# Reshaping a minibinder against a sugar transporter IIA subunit

The starting design was a helical minibinder of 66 residues, set against PTS sugar transporter subunit IIA from Enorma phocaeensis.

Target sequence: MLQPELFARNVQLQGGPDAYIDYLGSLCIAGEFADEDFIRDVHLRERISSTAFTERLAIPHSIDTYAARSFIAVLHNDTSIPWGRHDVNFVLLIGIAREDMGYFRDVLDIIIELFSSVDDTMRLMQTDTFEEFLRAFTHDLG

Starting binder: QNSGYEFVPNYYFTLFEAAKAKGEEAIDIVKEYLKEQIDGLESGEMDEDKKELLELLKELLKELEQ

Modelled complex:
């Protein structure tokens, strides 16, 4: 799910959430995880209701379009970015392949566990590299 | 069509169930998120899909508030 090619660090863009969705989406397309139809569906989803879940996290995802391969594309910024009514440090763009439907629940379970804990959120904030983020993100999986 | 899976209802339902399983802190966070989502939907243009979503969100919030 997490891939080093789908990890972005300290990226600041103009154009709000749409720009960040396009940025992470371009990484996903280049890696053959998703196509333009998927990314268009993520844009449509975000317009229904903001996916800024907490003060530090947005979790853009599709309405009903599958990814070619399941993934979590990550942006981790020290300086927050505006997203809906929040300013977020993490953007986790989630794509689920048709054969992996159970993973959506598993991913959201991890996200809730980590980002409902101040200690776990701060531990994630302190990471820098993909390997550090991966280790922190998966540390409490069991 | 494109799929038989609806990520949006499942997104909110999964957040709801995960919060209940995790406990009080997660429940409080998801309750505040649902309130914000409901407010956002009610403040914008309404269509049939948003009406269905709004009904779901209100039910989930009500269950967390017990």
């Amino acid at each position: 799910m997490l891939q080093p090619e789908l990890f972005a660090r300290n990226v600041q863009l103009q154009g709000g959430p749409d720009a960040y969705i396009d940025y992470l989406g371009s990484l996903c397309i280049a890696g053959e995880f998703a196509d333009e139809d998927f990314i268009r569906d993520v844009h449509l989803r975000e317009r229904i209701s903001s996916t800024a879940f907490t003060e530090r996290l947005a979790i853009p995802h599709s309405i009903d379009t599958y990814a070619a391969r399941s993934f979590i594309a990550v942006l981790h910024n020290d300086t927050s970015i505006p997203w809906g009514r929040h300013d977020v440090n993490f953007v986790l763009l989630i794509g689920i392949a048709r054969e992996d439907m159970g993973y959506f629940r598993d991913v959201l379970d991890i996200i809730i566990e980590l980002f409902s804990s101040v200690d776990d959120t701060m531990r994630l904030m302190q990471t820098d590299t993909f390997e550090e983020f991966l280790r922190a993100f998966t540390h409490d999986l069991g | 069509q494109n799929s038989g899976y609806e990520f949006v209802p499942n997104y909110y339902f999964t957040l709801f169930e995960a919060a209940k399983a995790k406990g009080e802190e997660a429940i409080d966070i998801v309750k505040e998120y649902l309130k914000e989502q409901i407010d956002g939907l009610e403040s914008g243009e309404m269509d049939e899909d948003k009406k269905e979503l709004l009904e779901l969100l209100k039910e989930l919030l009500k269950e967390l508030e017990q």

Every structure here was modelled, and every verdict on binding was a prediction from those models, not a measurement.

On the binder's first helix, F7 lay against the target loop around I63, Y11 against target I59, H61, F104 and L108, and L15 against target F53 and I112. On its second helix, Y33 and Q37 met the target's S49 to F53 loop, while E36 and D39 reached target R85.

## Variant 1

Swapping A to I at position 18, K to E at 22, E to D at 25 and L to A at 41 seemed to hurt predicted binding badly. Binder K22 had rested on target E113, and E22 put a like charge there, making repulsion a plausible contributor.

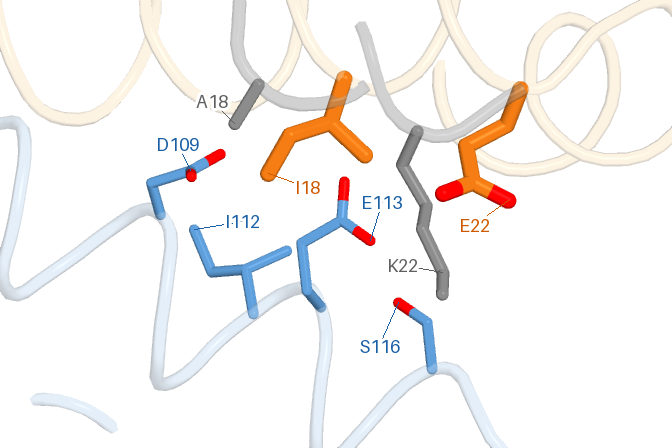
A to I at 18 and K to E at 22 near target I112 and E113, with old side chains gray, new ones orange and target residues blue. These views use one predicted model apiece and draw its polar contacts as dashes; the text goes by what most predictions agree on, which may be fewer bonds.

## Variant 2

With Y to F at positions 11 and 12 and Y to R at 33, the binder was predicted to lose much affinity. It could not be placed reliably, though phenylalanine lacks the hydroxyl that presumably bonded binder Y12 to target R45.

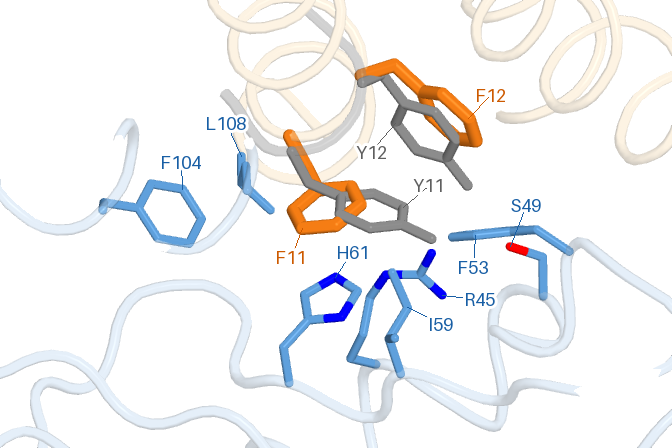
Y to F at 11 and 12, near target R45, H61 and F104.

## Variant 3

T to R at position 14, E to V at 17, K to N at 22 and G to Y at 40 strongly disfavored modelled binding. The pose was uncertain. Removing binder E17's salt bridge to target R105 while adding arginine nearby may have turned attraction into repulsion.

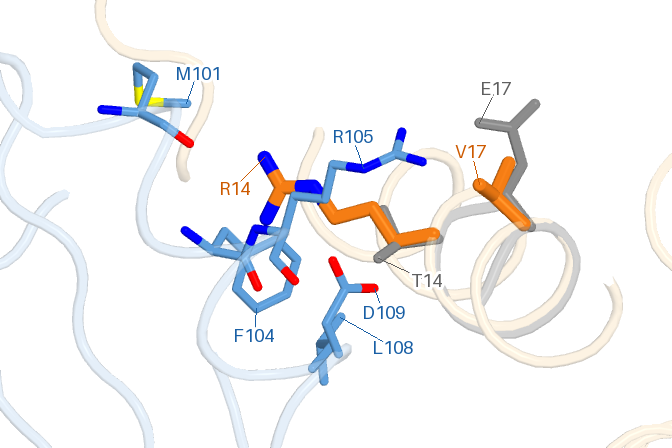
T to R at 14 and E to V at 17, overlaid on the earlier pose near target R105.

## Variant 4

Under E to D at position 36, Q to Y at 37, D to V at 39 and G to T at 40, the predicted interaction was heavily disfavored. Binder Y37 traded hydrogen bonds to target S49 and S50 for packing, perhaps a poor exchange on a polar loop. The salt bridge to target R85 passed from binder position 39 to 36.

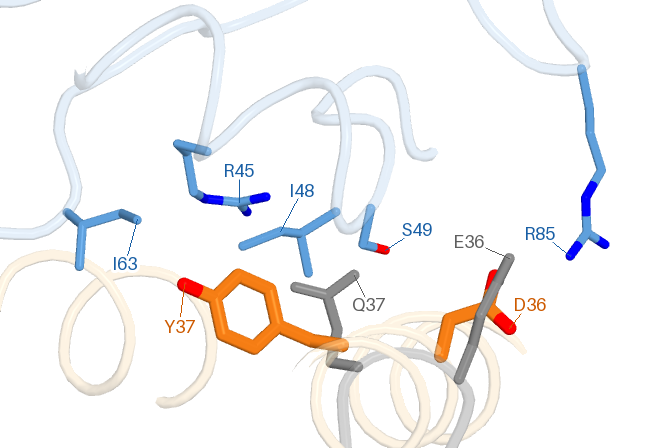
Q to Y at 37 and E to D at 36 near target S49 and R85, with the old binder overlaid on the new pose.

## Variant 5

Changing N to L at position 10, Y to Q at 12, L to A at 15 and A to L at 26 appeared very damaging in the model. No dependable pose emerged, but alanine probably could not replace binder L15's packing against target F53 and I112.

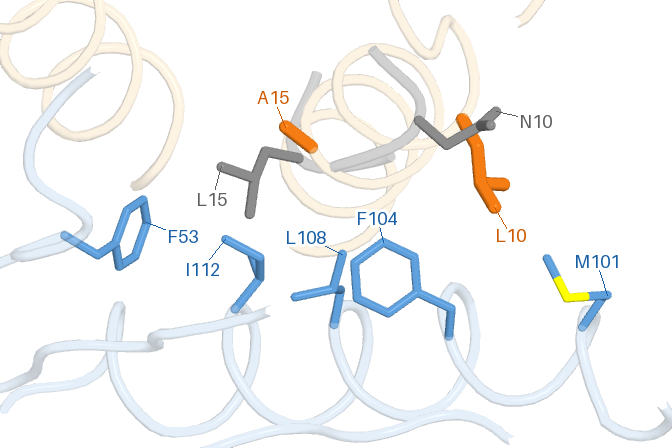
L to A at 15 and N to L at 10, overlaid on the earlier pose near target F53 and F104.

## Variant 6

Y to F at position 5, A to R at 26 and V to N at 30 brought a large loss of computed affinity. Placement was unreliable. Binder V30 had touched target F53, whose ring may have suited a polar amide less well.

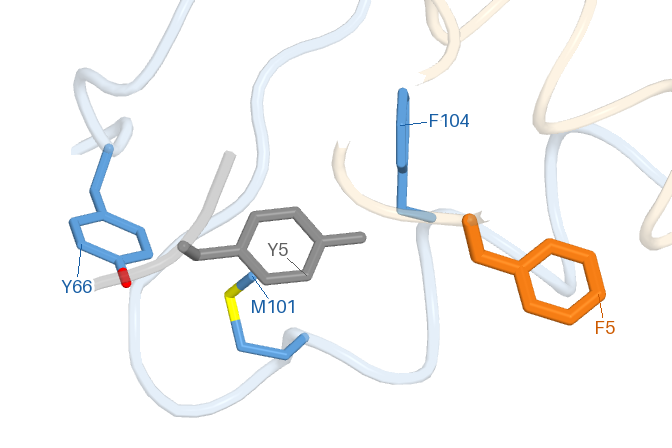
Y to F at 5, overlaid on the earlier pose near target Y66.

## Variant 7

Y to F at position 5, F to I at 7 and V to E at 8 favored predicted binding, and this became the working design. Where binder V8 had only leaned on target R45, E8 added a salt bridge, plus hydrogen bonds to target H61 and the I63 backbone. Binder I7 kept its own backbone bond to I63, and F5 gained one to target Y66. The extra polar pairing probably helped, though no swap was isolated.

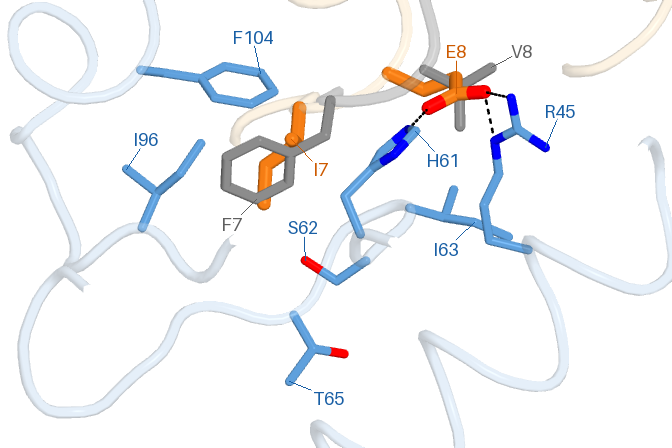
F to I at 7 and V to E at 8, near target R45, H61 and I63.

## Variant 8

With E to Q at position 6, E to K at 8, L to D at 15 and E to F at 25, modelled interaction was sharply disfavored. No pose was convincing. Binder K8 would have faced positive target R45, and D15 would have brought charge into the hydrophobic patch around target I112.

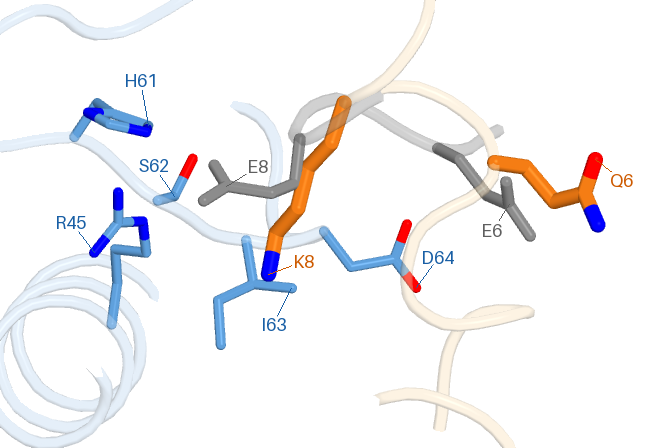
E to K at 8 and E to Q at 6, overlaid on the earlier pose near target R45 and D64.

## Variant 9

Swapping N to M at position 10, Y to K at 33 and Q to T at 37 seemed to hurt predicted binding severely. The geometry was unresolved, but threonine was probably too short for binder Q37's hydrogen bonds to target R45, S49 and S50.

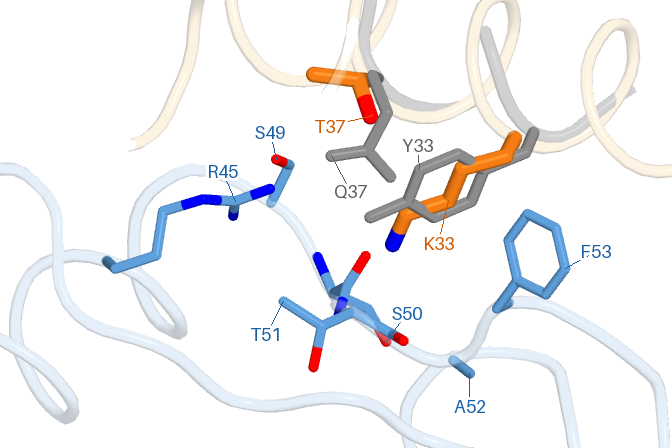
Y to K at 33 and Q to T at 37, overlaid on the earlier pose near target S49 and F53.

## Variant 10

A to V at position 18, E to Y at 25, Q to A at 37 and L to M at 41 were predicted to cost considerable affinity. The pose shifted. Binder V18 and M41 kept their target partners, whereas A37 lost the glutamine's hydrogen bonds, making it the likeliest cause.

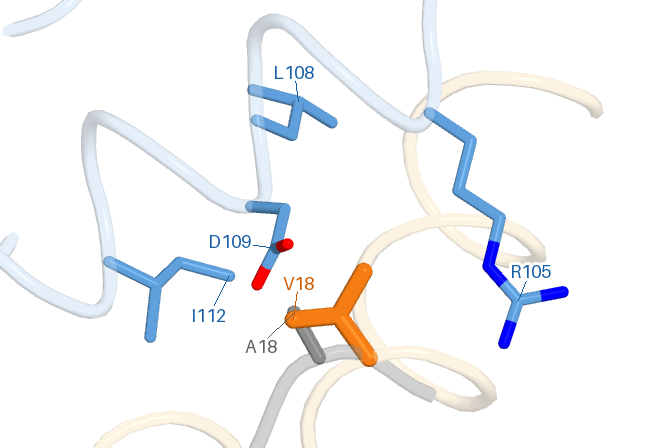
A to V at 18, near target D109 and I112.

## Variant 11

K to R at position 22, A to V at 26, Y to E at 33 and G to V at 40 greatly disfavored computed binding. Without a trustworthy pose, I could only suspect that glutamate poorly replaced binder Y33's ring against target F53.

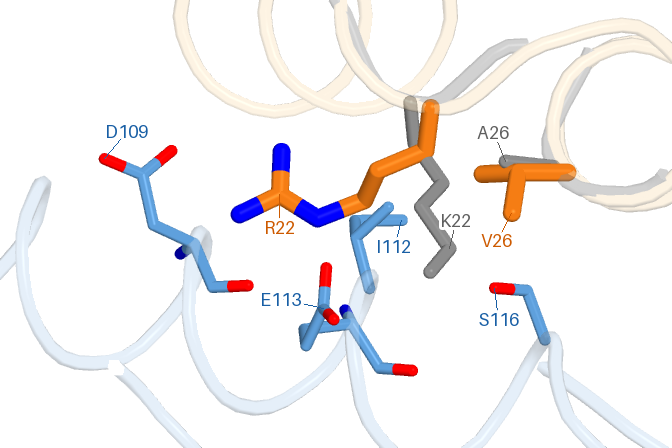
K to R at 22 and A to V at 26, overlaid on the earlier pose near target E113 and S116.

## Variant 12

Under F to L at position 5, I to M at 7, Y to H at 33 and G to T at 40, predicted interaction was essentially unaffected. Binder M7 retained the backbone bond to target I63, and H33 still met target F53, so both looked like workable substitutes. The working design stayed unchanged.

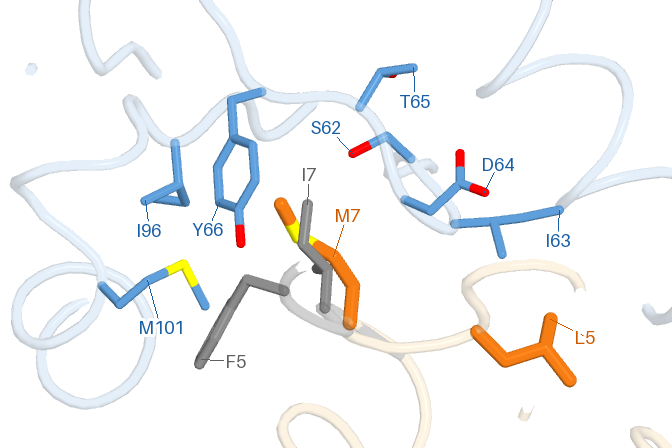
I to M at 7 and F to L at 5, near target I63 and Y66.

## Variant 13

Changing Y to H at position 33, D to E at 39, G to D at 40 and L to I at 41 seemed to help modelled binding, and all were carried forward. Binder positions 39 and 40, previously just grazing the target, now formed salt bridges with its R85. Binder D40 and H33 also hydrogen-bonded to the target backbone at S50 and A52, respectively. Histidine had appeared in the neutral variant 12, so the acids may have mattered more.

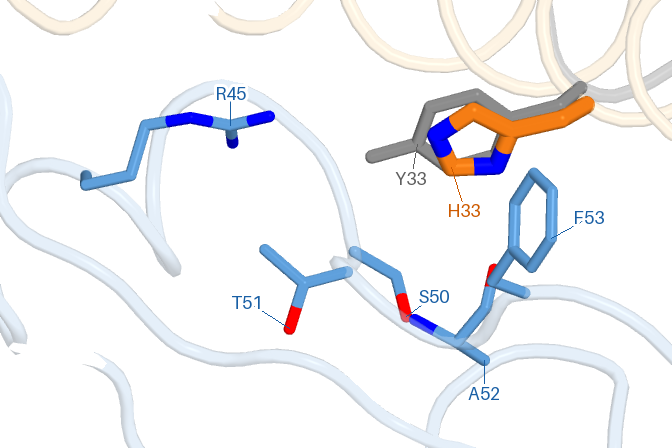
Y to H at 33, near target A52 and F53.

## Variant 14

With I to V at position 29, H to F at 33, Q to S at 37 and S to A at 43, the binder was expected to lose affinity. Binder F33 gave up the bond to target A52, and S37 scarcely reached target S49. This loop apparently rewarded hydrogen bonding beyond simple packing.

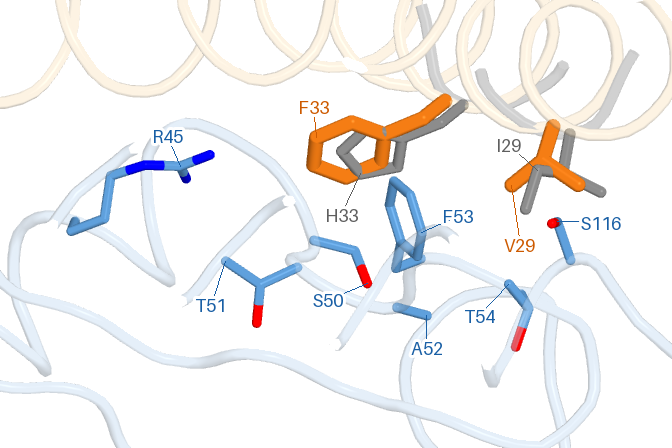
H to F at 33 and I to V at 29, near target A52, F53 and S116.

## Variant 15

S to V at position 3, I to T at 7 and L to S at 15 strongly disfavored predicted binding. No clear placement emerged. Small polar residues probably served poorly where binder I7 had covered target Y66 and F104, and binder L15 target F53 and I112.

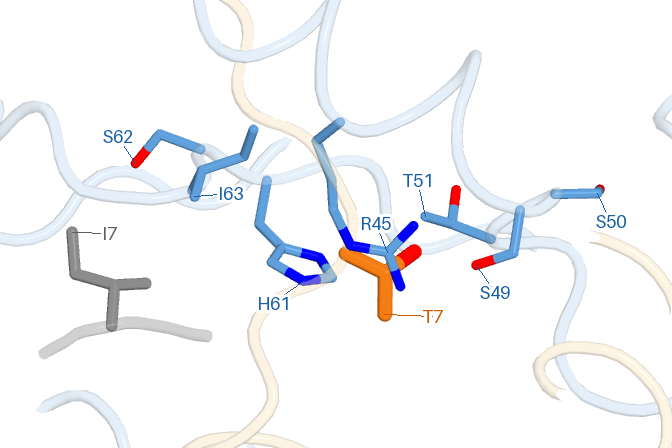
I to T at 7, overlaid on the earlier pose near target S62 and I63.

## Variant 16

Under E to D at position 6, I to V at 7 and K to V at 22, computed interaction was far less favorable. Binder V7 no longer reached target Y66 or F104, and V22 lost the salt bridges to target D109 and E113. Either loss could have contributed.

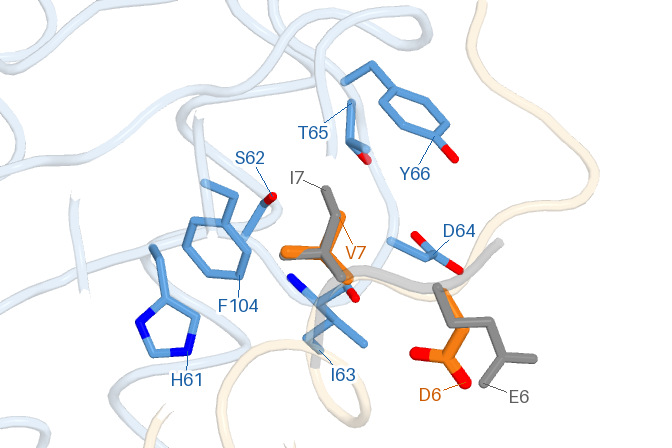
I to V at 7 and E to D at 6, near target D64, Y66 and F104.

## Variant 17

Swapping T to Y at position 14, E to K at 25 and E to R at 32 appeared to help predicted binding, giving a new working design. Binder Y14 kept threonine's contacts with target R105 and L108 and extended to F104. Binder R32, at a previously idle position, touched target T54 and formed a salt bridge with E55. Both seemed likelier contributors than binder K25, which only brushed target S116.

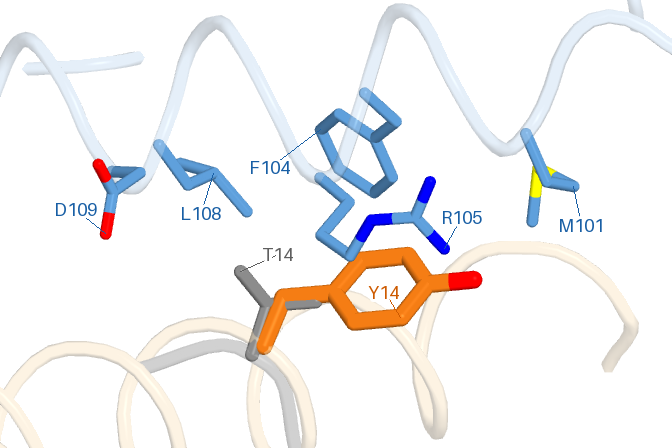
T to Y at 14, near target F104, R105 and L108.

## Variant 18

With E to M at position 8, L to I at 15 and D to W at 40, the binder roughly kept its predicted affinity, and the swaps were not adopted. Salt bridges to target R45 and R85 vanished, but binder M8 and W40 lay against those arginines, perhaps compensating. Binder I15 preserved leucine's contacts.

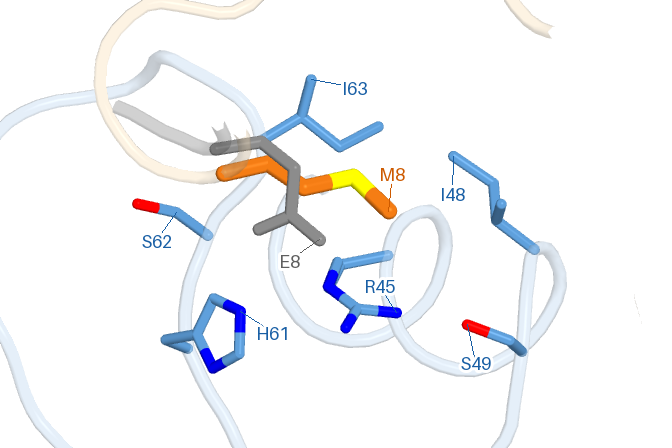
E to M at 8, near target R45, I48 and I63.

## Variant 19

I to M at position 7, E to N at 8 and Y to D at 11 heavily disfavored modelled binding. The binder moved: its N8 lost contact, and its D11 paired with target R105 instead of filling tyrosine's largely hydrophobic site. Methionine had been tolerated in variant 12, which pointed toward the other swaps.

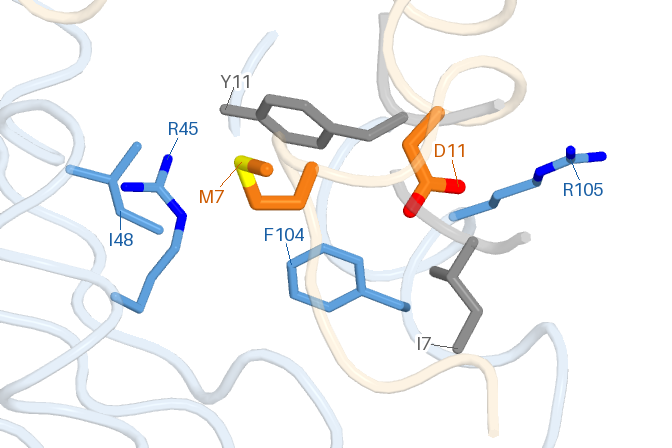
I to M at 7 and Y to D at 11 near target I48 and R105, with the old binder overlaid on the new pose.

## What the predictions favored

The best design was variant 17, which included the swaps of variants 7 and 13 and was predicted to bind far better than the start.

Final binder: QNSGFEIEPNYYFYLFEAAKAKGEKAIDIVKRHLKEQIEDIESGEMDEDKKELLELLKELLKELEQ

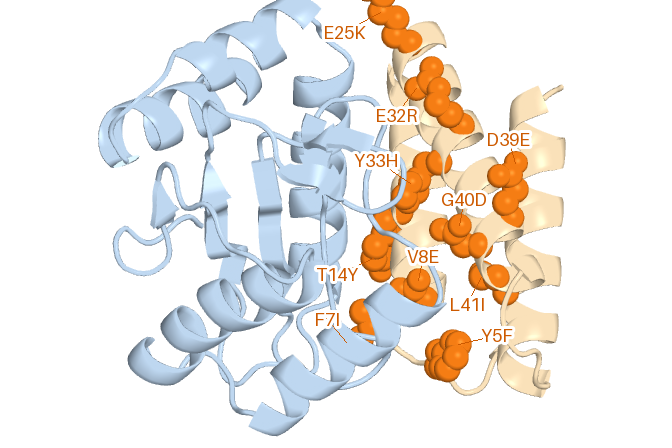
The final complex, with the target pale blue, the binder pale orange and side chains that differ from the start as orange spheres.

Because swaps always came in groups, each positional preference remained an inference. On the binder's first helix, the predictions favored substantial hydrophobic side chains over target F104, L108 and I112: isoleucine or methionine at 7, tyrosine at 11 and 14, and leucine or isoleucine at 15. On the second, they favored a ring at 33 against target F53, with histidine also able to hydrogen-bond, and glutamine at 37, whose every replacement accompanied a predicted loss.

Around that core they favored complementary charge: binder E8 for target R45, binder K22 for target D109 and E113, binder R32 for target E55, and binder acids at 36, 39 and 40 for target R85, although bulky packing seemed an adequate substitute at 8 and 40. They argued against shrinking binder residues 7, 15 or 37, putting charge at 11, 15 or 33, and placing like charges opposite target R45, R105 or E113.